# Side-chain replacements in a minibinder against a CdiI domain protein

Target, a CdiI immunity protein domain-containing protein from Cyanobacteriota: MTAFLEAFWHGEGIGDGGDLEEALQAYVEVKPDDDDWPAACAAEGAEPRIERFASFEAYLDNEDALEVIPVSAQMIVDALAQRSA

Starting binder, 63 residues: HNLAGAGLNLSEAQRVAIWRVLKVLVARYFAEHPEVVKGMTQDEVNNLEGTMVKRLLEEIEAQ

Folding the sequences together gives this model.
Amino acid sequence: MTAFLEAFWHGEGIGDGGDLEEALQAYVEVKPDDDDWPAACAAEGAEPRIERFASFEAYLDNEDALEVIPVSAQMIVDALAQRSA
Amino acid sequence: HNLAGAGLNLSEAQRVAIWRVLKVLVARYFAEHPEVVKGMTQDEVNNLEGTMVKRLLEEIEAQ
């Protein structure tokens, strides 16, 4: 019954989680610890998104995602700030 | 004559953990053997990766 979410960046799956907050950490972990840029993760052409599936089995069987969640720079900033707080 | 292997009783968490490893291995294989994905779009590469990983996971579970 556990949902499965996969995070994409430049069309490639870069991480996964059981909920949105876990999947968003993929973008935090990919970024260097430079001062400057959540915005680079959400740059034009990167098209970051998270796809939510009913289960891991649904994902493996190529069922349609239940939801496609566009990821904004603000969502990544919030995820990074939450980790640091 | 069919010699059926007993399937492994993996939890969903175990299956996801194996899936993560298999994705890394298949991606590394593609990087080491670019001829396998030559001329493919990123979507086509993703689909082949997913197919290969799913088949490998099924083989592991059938052991």
């Amino acid at each position: 019954m556990t949902a499965f979410l996969e995070a994409f960046w430049h069309g490639e799956g870069i991480g996964d989680g059981g909920d949105l907050e876990e999947a968003l950490q993929a973008y935090v972990e990919v970024k260097p610890d430079d001062d400057d840029w959540p915005a680079a993760c959400a740059a034009e052409g990167a098209e970051p998104r998270i796809e939510r599936f009913a289960s891991f089995e649904a994902y493996l069987d190529n069922e349609d995602a239940l939801e496609v969640i566009p990821v904004s720079a603000q969502m990544i900033v919030d995820a990074l700030a939450q980790r640091s707080a | 004559h069919n010699l059926a292997g007993a399937g492994l009783n993996l939890s969903e968490a175990q299956r996801v953990a194996i899936w993560r490893v298999l994705k890394v291995l298949v991606a590394r294989y593609f990087a080491e053997h670019p001829e396998v994905v030559k001329g493919m779009t990123q979507d086509e590469v993703n689909n082949l990766e997913g197919t290969m990983v799913k088949r490998l996971l099924e083989e592991i579970e059938a052991q």

The target site combines strand residues (Phe4, Glu6, Gly13, Asp16), helical residues (Phe56, Glu57, Tyr59, Leu60, Asp61) and loop residues (Gly11, Asn62, Asp64). The binder faces it with two helices. All structures and outcomes here are computed, and none is measured. Each trial modifies the incumbent, meaning the best design so far.

## 1. Trp19→Ala

Introducing Trp19→Ala is predicted to lower binding. From binder helix 1, the tryptophan lies against target Phe4, Glu6, Asp16, Phe56 and Tyr59. A methyl group probably cannot cover that surface, and the variant has no reliable placement.

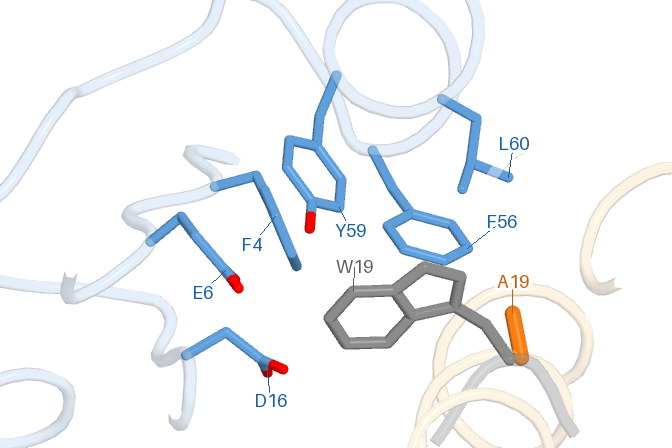
Trp19→Ala, with the old side chain gray, the new one orange, and target residues including Phe4, Phe56 and Tyr59 blue. Dashes in these pictures mark polar contacts in a single prediction; the discussion ignores those that don't recur across predictions.

## 2. Val16→Asn

Val16→Asn pushes predicted binding sharply downward. This helix 1 valine nestles against target Phe4 and Phe56. The variant's contacts are uncertain, but an amide is plausibly costly to bury beside nonpolar rings.

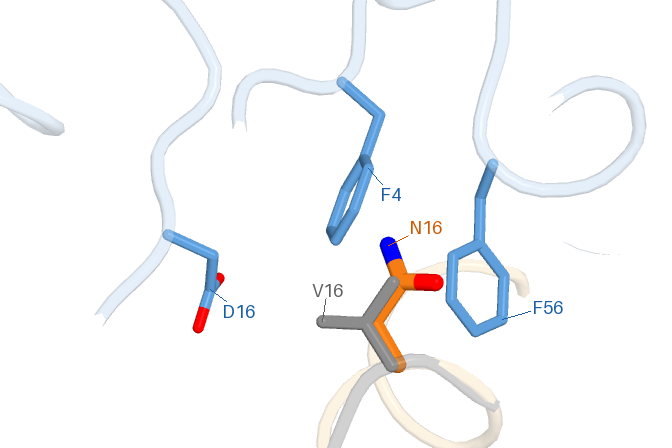
Val16→Asn, overlaid on the incumbent's pose, with target Phe4, Asp16 and Phe56.

## 3. Lys23→Thr

The computed binding change for Lys23→Thr is a large decrease. The lysine, on helix 1, forms a salt bridge with target Glu6. Short, branched threonine may lack reach or suit the helix poorly, though no dependable pose emerges to show this.

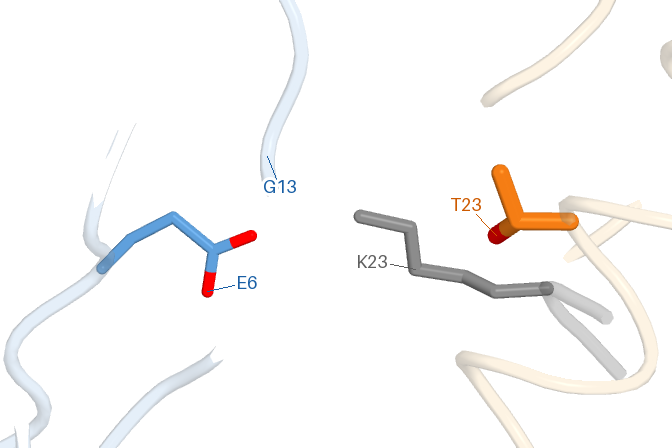
Lys23→Thr with target Glu6 and Gly13.

## 4. Lys54→Leu

The Lys54→Leu mutant is expected to bind far less avidly than the incumbent. On helix 2, lysine lays its chain against target Leu60 and pairs its charge with Asp61. Leucine offers only hydrocarbon, which may be why the variant docks unconvincingly.

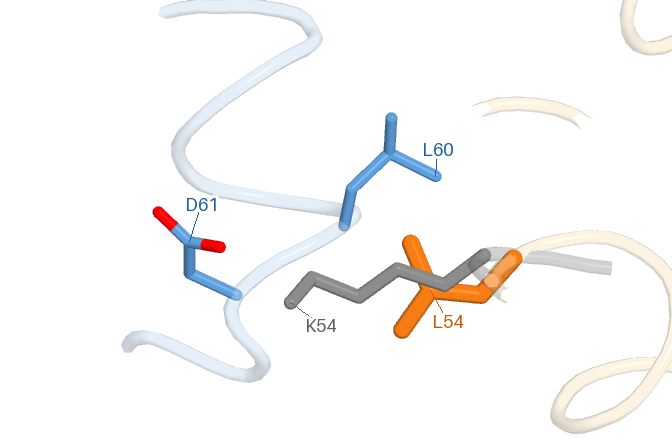
Lys54→Leu with target Leu60 and Asp61.

## 5. Arg15→Ala

Introducing Arg15→Ala leaves predicted binding about the same. This helix 1 position still touches target Phe56 but loses its salt bridge to Glu57. Binder Lys23 and Lys54 gain hydrogen bonds to the backbones of target Gly13 and Tyr59, respectively, perhaps compensating. The incumbent keeps arginine.

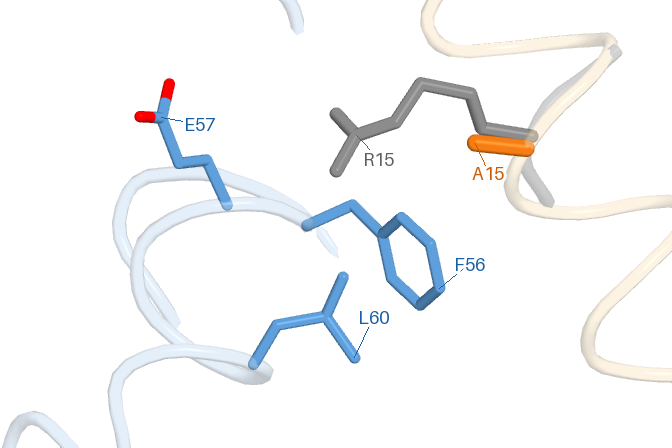
Arg15→Ala with target Phe56, Glu57 and Leu60.

## 6. Arg15→Tyr

Arg15→Tyr pushes modelled binding downward, and the pose becomes uncertain. Since alanine manages without the bridge to target Glu57, lost charge is an unlikely explanation on its own. A rigid ring may fit badly beside target Phe56.

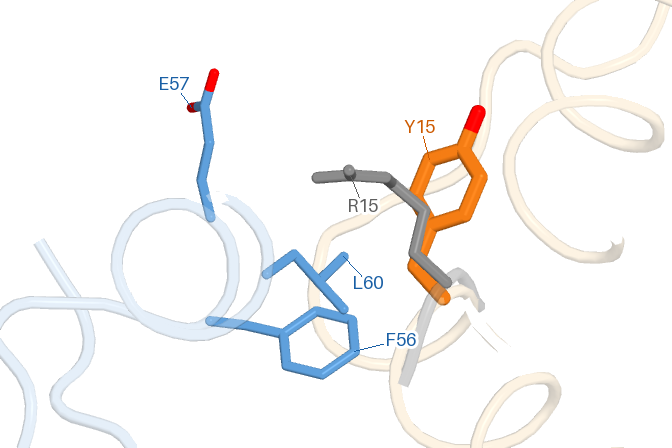
Arg15→Tyr with target Phe56, Glu57 and Leu60.

## 7. Val16→Phe

The predicted binding change for Val16→Phe is a large decrease. Phenylalanine is nonpolar like valine, so the likely difficulty is too much bulk against target Phe4 and Phe56. Its own contacts cannot be assigned reliably.

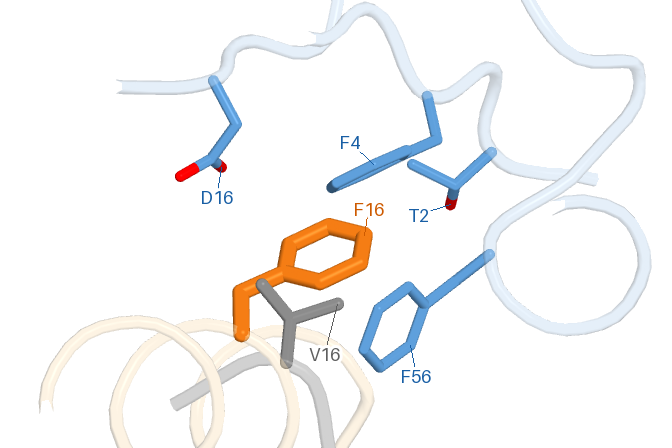
Val16→Phe with target Thr2, Phe4, Asp16 and Phe56.

## 8. Leu57→Glu

The Leu57→Glu mutant is expected to bind less avidly than the incumbent. The helix 2 leucine rests on target Phe56. Glutamate's placement is unresolved, but a carboxylate probably suits neither that ring nor the generally acidic site.

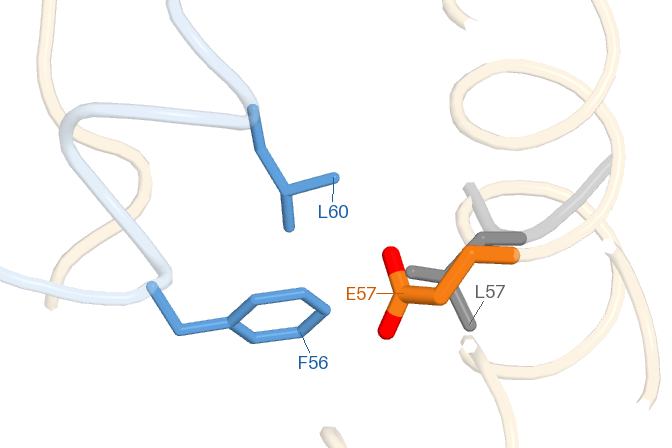
Leu57→Glu with target Phe56 and Leu60.

## 9. Trp19→Ile

Introducing Trp19→Ile is predicted to lower binding greatly, and no trustworthy pose results. Hydrophobicity alone seems insufficient: a compact, branched group cannot reproduce the flat indole's spread across target Phe4, Phe56 and Tyr59.

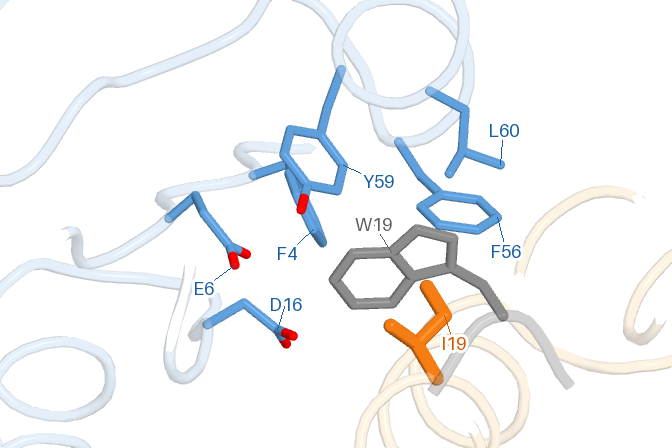
Trp19→Ile with target residues including Phe4, Phe56 and Tyr59.

## 10. Trp19→Leu

Trp19→Leu pushes computed binding downward. Like alanine and isoleucine, leucine probably leaves the target's aromatic patch underfilled. None of these variants is placed with confidence, so the contacts do not explain why isoleucine fares worst.

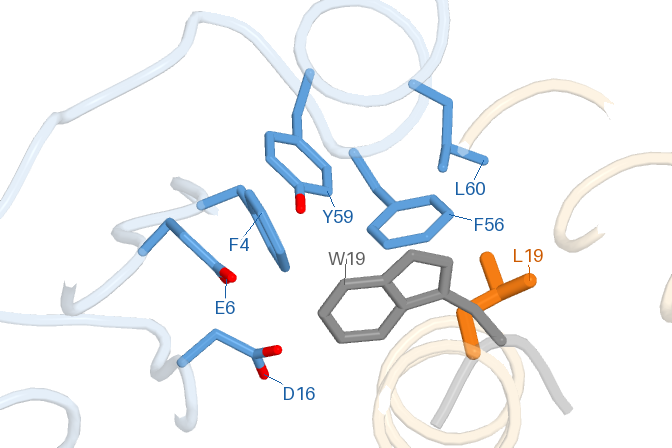
Trp19→Leu with target residues including Phe4, Phe56 and Tyr59.

## 11. Val16→Ile

The predicted binding change for Val16→Ile is an increase. Isoleucine keeps valine's contacts with target Phe4 and Phe56, although binder Glu12 loses its hydrogen bond to the Phe56 backbone. One extra carbon plausibly tightens the fit without asparagine's polarity or phenylalanine's bulk. This variant becomes the incumbent.

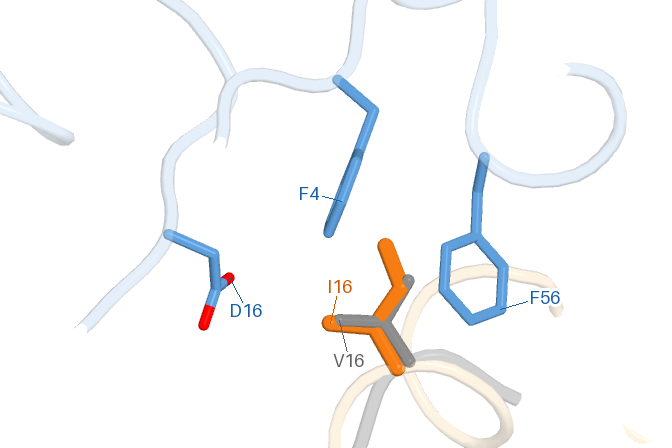
Val16→Ile with target Phe4, Asp16 and Phe56.

## 12. Leu57→Lys

The Leu57→Lys mutant is expected to bind far less avidly than the new incumbent. Leucine meets target Phe56, whereas lysine yields no credible arrangement. Both charges now fare poorly here, suggesting that a nonpolar side chain serves either that contact or the binder's own fold.

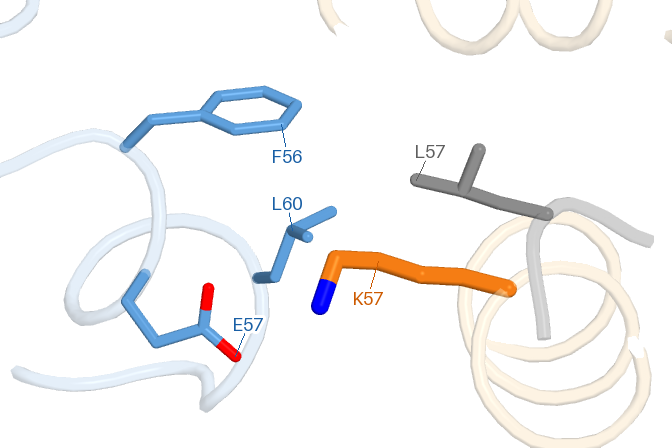
Leu57→Lys, overlaid on the incumbent's pose, with target Phe56, Glu57 and Leu60.

## 13. Gly50→Arg

Introducing Gly50→Arg is predicted to raise binding. The helix 2 glycine has no consistent contact with the target. Arginine lies along target Tyr59 and Leu60 and hydrogen-bonds to the Tyr59 backbone and to Asn62. Its long chain and polar tip seem to engage unused surface, and replacing glycine may also steady the helix. Arg50 is carried forward.

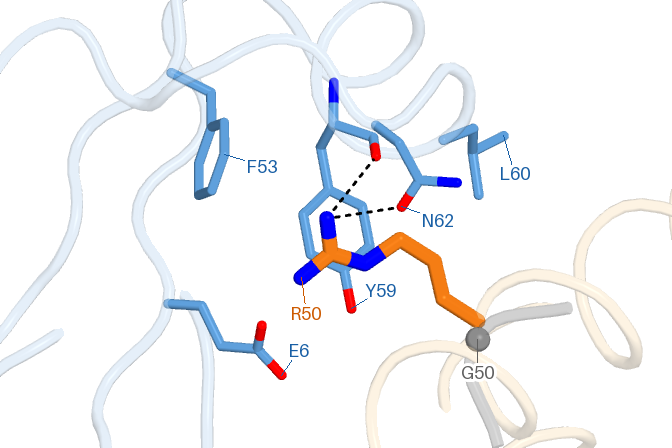
Gly50→Arg with target residues including Tyr59, Leu60 and Asn62.

## 14. Asn47→Arg

Asn47→Arg pushes modelled binding upward. The helix 2 asparagine only grazes target Asn62. Arginine packs against that residue, forms hydrogen bonds with it involving both backbones, and makes a salt bridge to target Asp64. Binder Arg50 gains packing against Asn62 and Thr51 a hydrogen bond to it, while Leu57 loses touch with target Phe56. A closer hold on the loop apparently outweighs that loss, and Arg47 joins the incumbent.

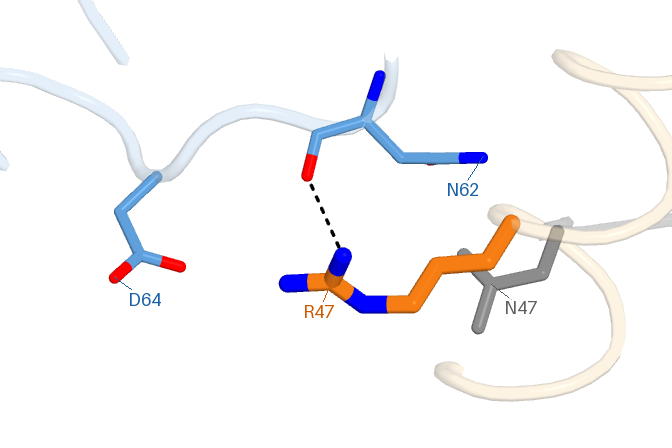
Asn47→Arg with target Asn62 and Asp64.

## 15. Lys23→His

The computed binding change for Lys23→His is essentially none. Lysine pairs with target Glu6 and hydrogen-bonds to the Gly13 backbone, while histidine merely brushes Gly13. The salt bridge thus looks dispensable in this incumbent. Threonine's earlier penalty may reflect its shape, or a design that lacked the later replacements. Lys23 stays.

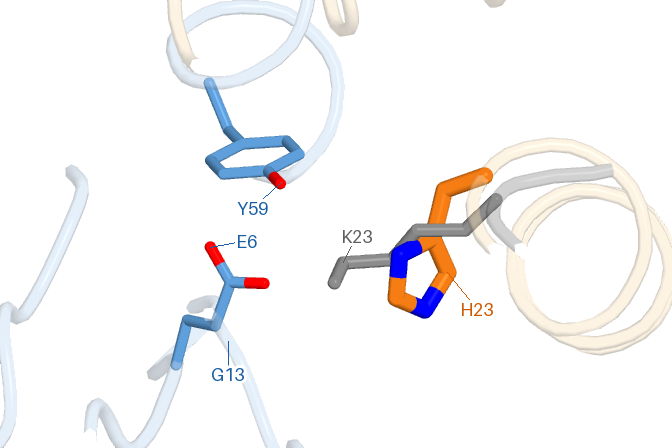
Lys23→His with target Glu6, Gly13 and Tyr59.

## 16. Gln42→Ile

The Gln42→Ile mutant is expected to bind much as the incumbent does. Either side chain reaches from helix 2 to lean on target Gly11, so this contact appears not to need an amide. Gln42 stays.

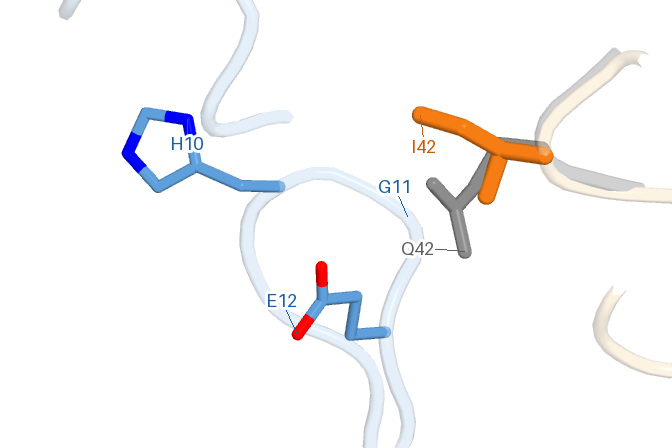
Gln42→Ile with target His10, Gly11 and Glu12.

## 17. Ala27→Arg

Introducing Ala27→Arg is predicted to raise binding. The helix 1 alanine makes no lasting target contact. Arginine hydrogen-bonds to the backbone of target Gly13, while binder Lys23 gives up its own bond there. Arginine may be the better-placed donor, and its charge may suit the acidic surroundings. The replacement is kept.

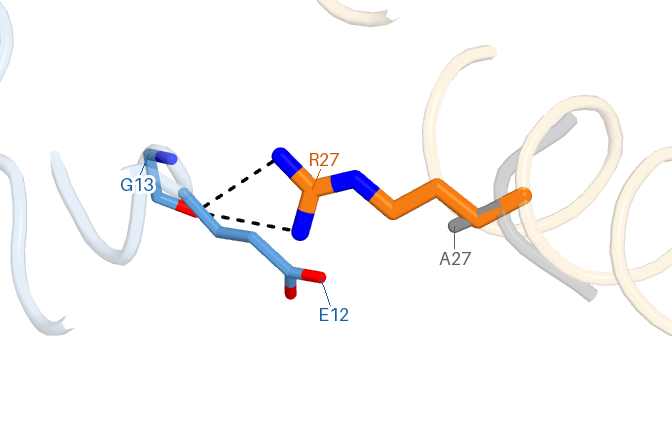
Ala27→Arg with target Glu12 and Gly13.

## The final design and what the target wants

The best design carries Val16→Ile/Ala27→Arg/Asn47→Arg/Gly50→Arg. Its predicted binding is far better than that of the starting binder, and its interface is modelled with confidence.

Final sequence: HNLAGAGLNLSEAQRIAIWRVLKVLVRRYFAEHPEVVKGMTQDEVNRLERTMVKRLLEEIEAQ

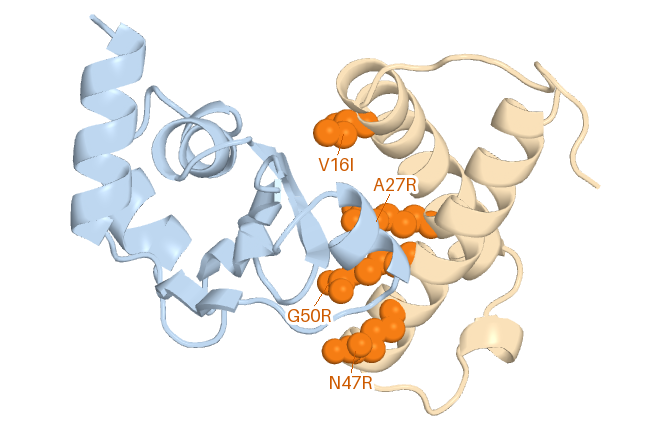
The final complex, with the target pale blue, the binder pale orange, and side chains that differ from the start as orange spheres.

The predictions favor a closely fitted nonpolar core over target Phe4, Phe56 and Tyr59. On the binder, that means tryptophan's broad ring at position 19 and a medium, branched side chain at 16, preferably isoleucine.

Around that core, they favor long, positively charged side chains that can also donate hydrogen bonds. In the final model, binder Arg27 reaches the target Gly13 backbone, Arg47 holds Asn62, Arg50 meets Tyr59 and Asn62 while pairing with Glu6, and Lys54 spans Leu60 and Asp61. The bridge from Arg47 to target Asp64 does not persist, so packing and hydrogen bonds probably matter alongside charge.

The binder tolerates alanine at 15, histidine at 23 and isoleucine at 42 in the designs where they are tried, without predicted gain. The predictions argue against smaller aliphatic residues at 19, polarity or aromatic bulk at 16, tyrosine at 15, threonine at 23 and leucine at 54. They also disfavor either charge at 57, even though Leu57 makes no steady contact in the final interface.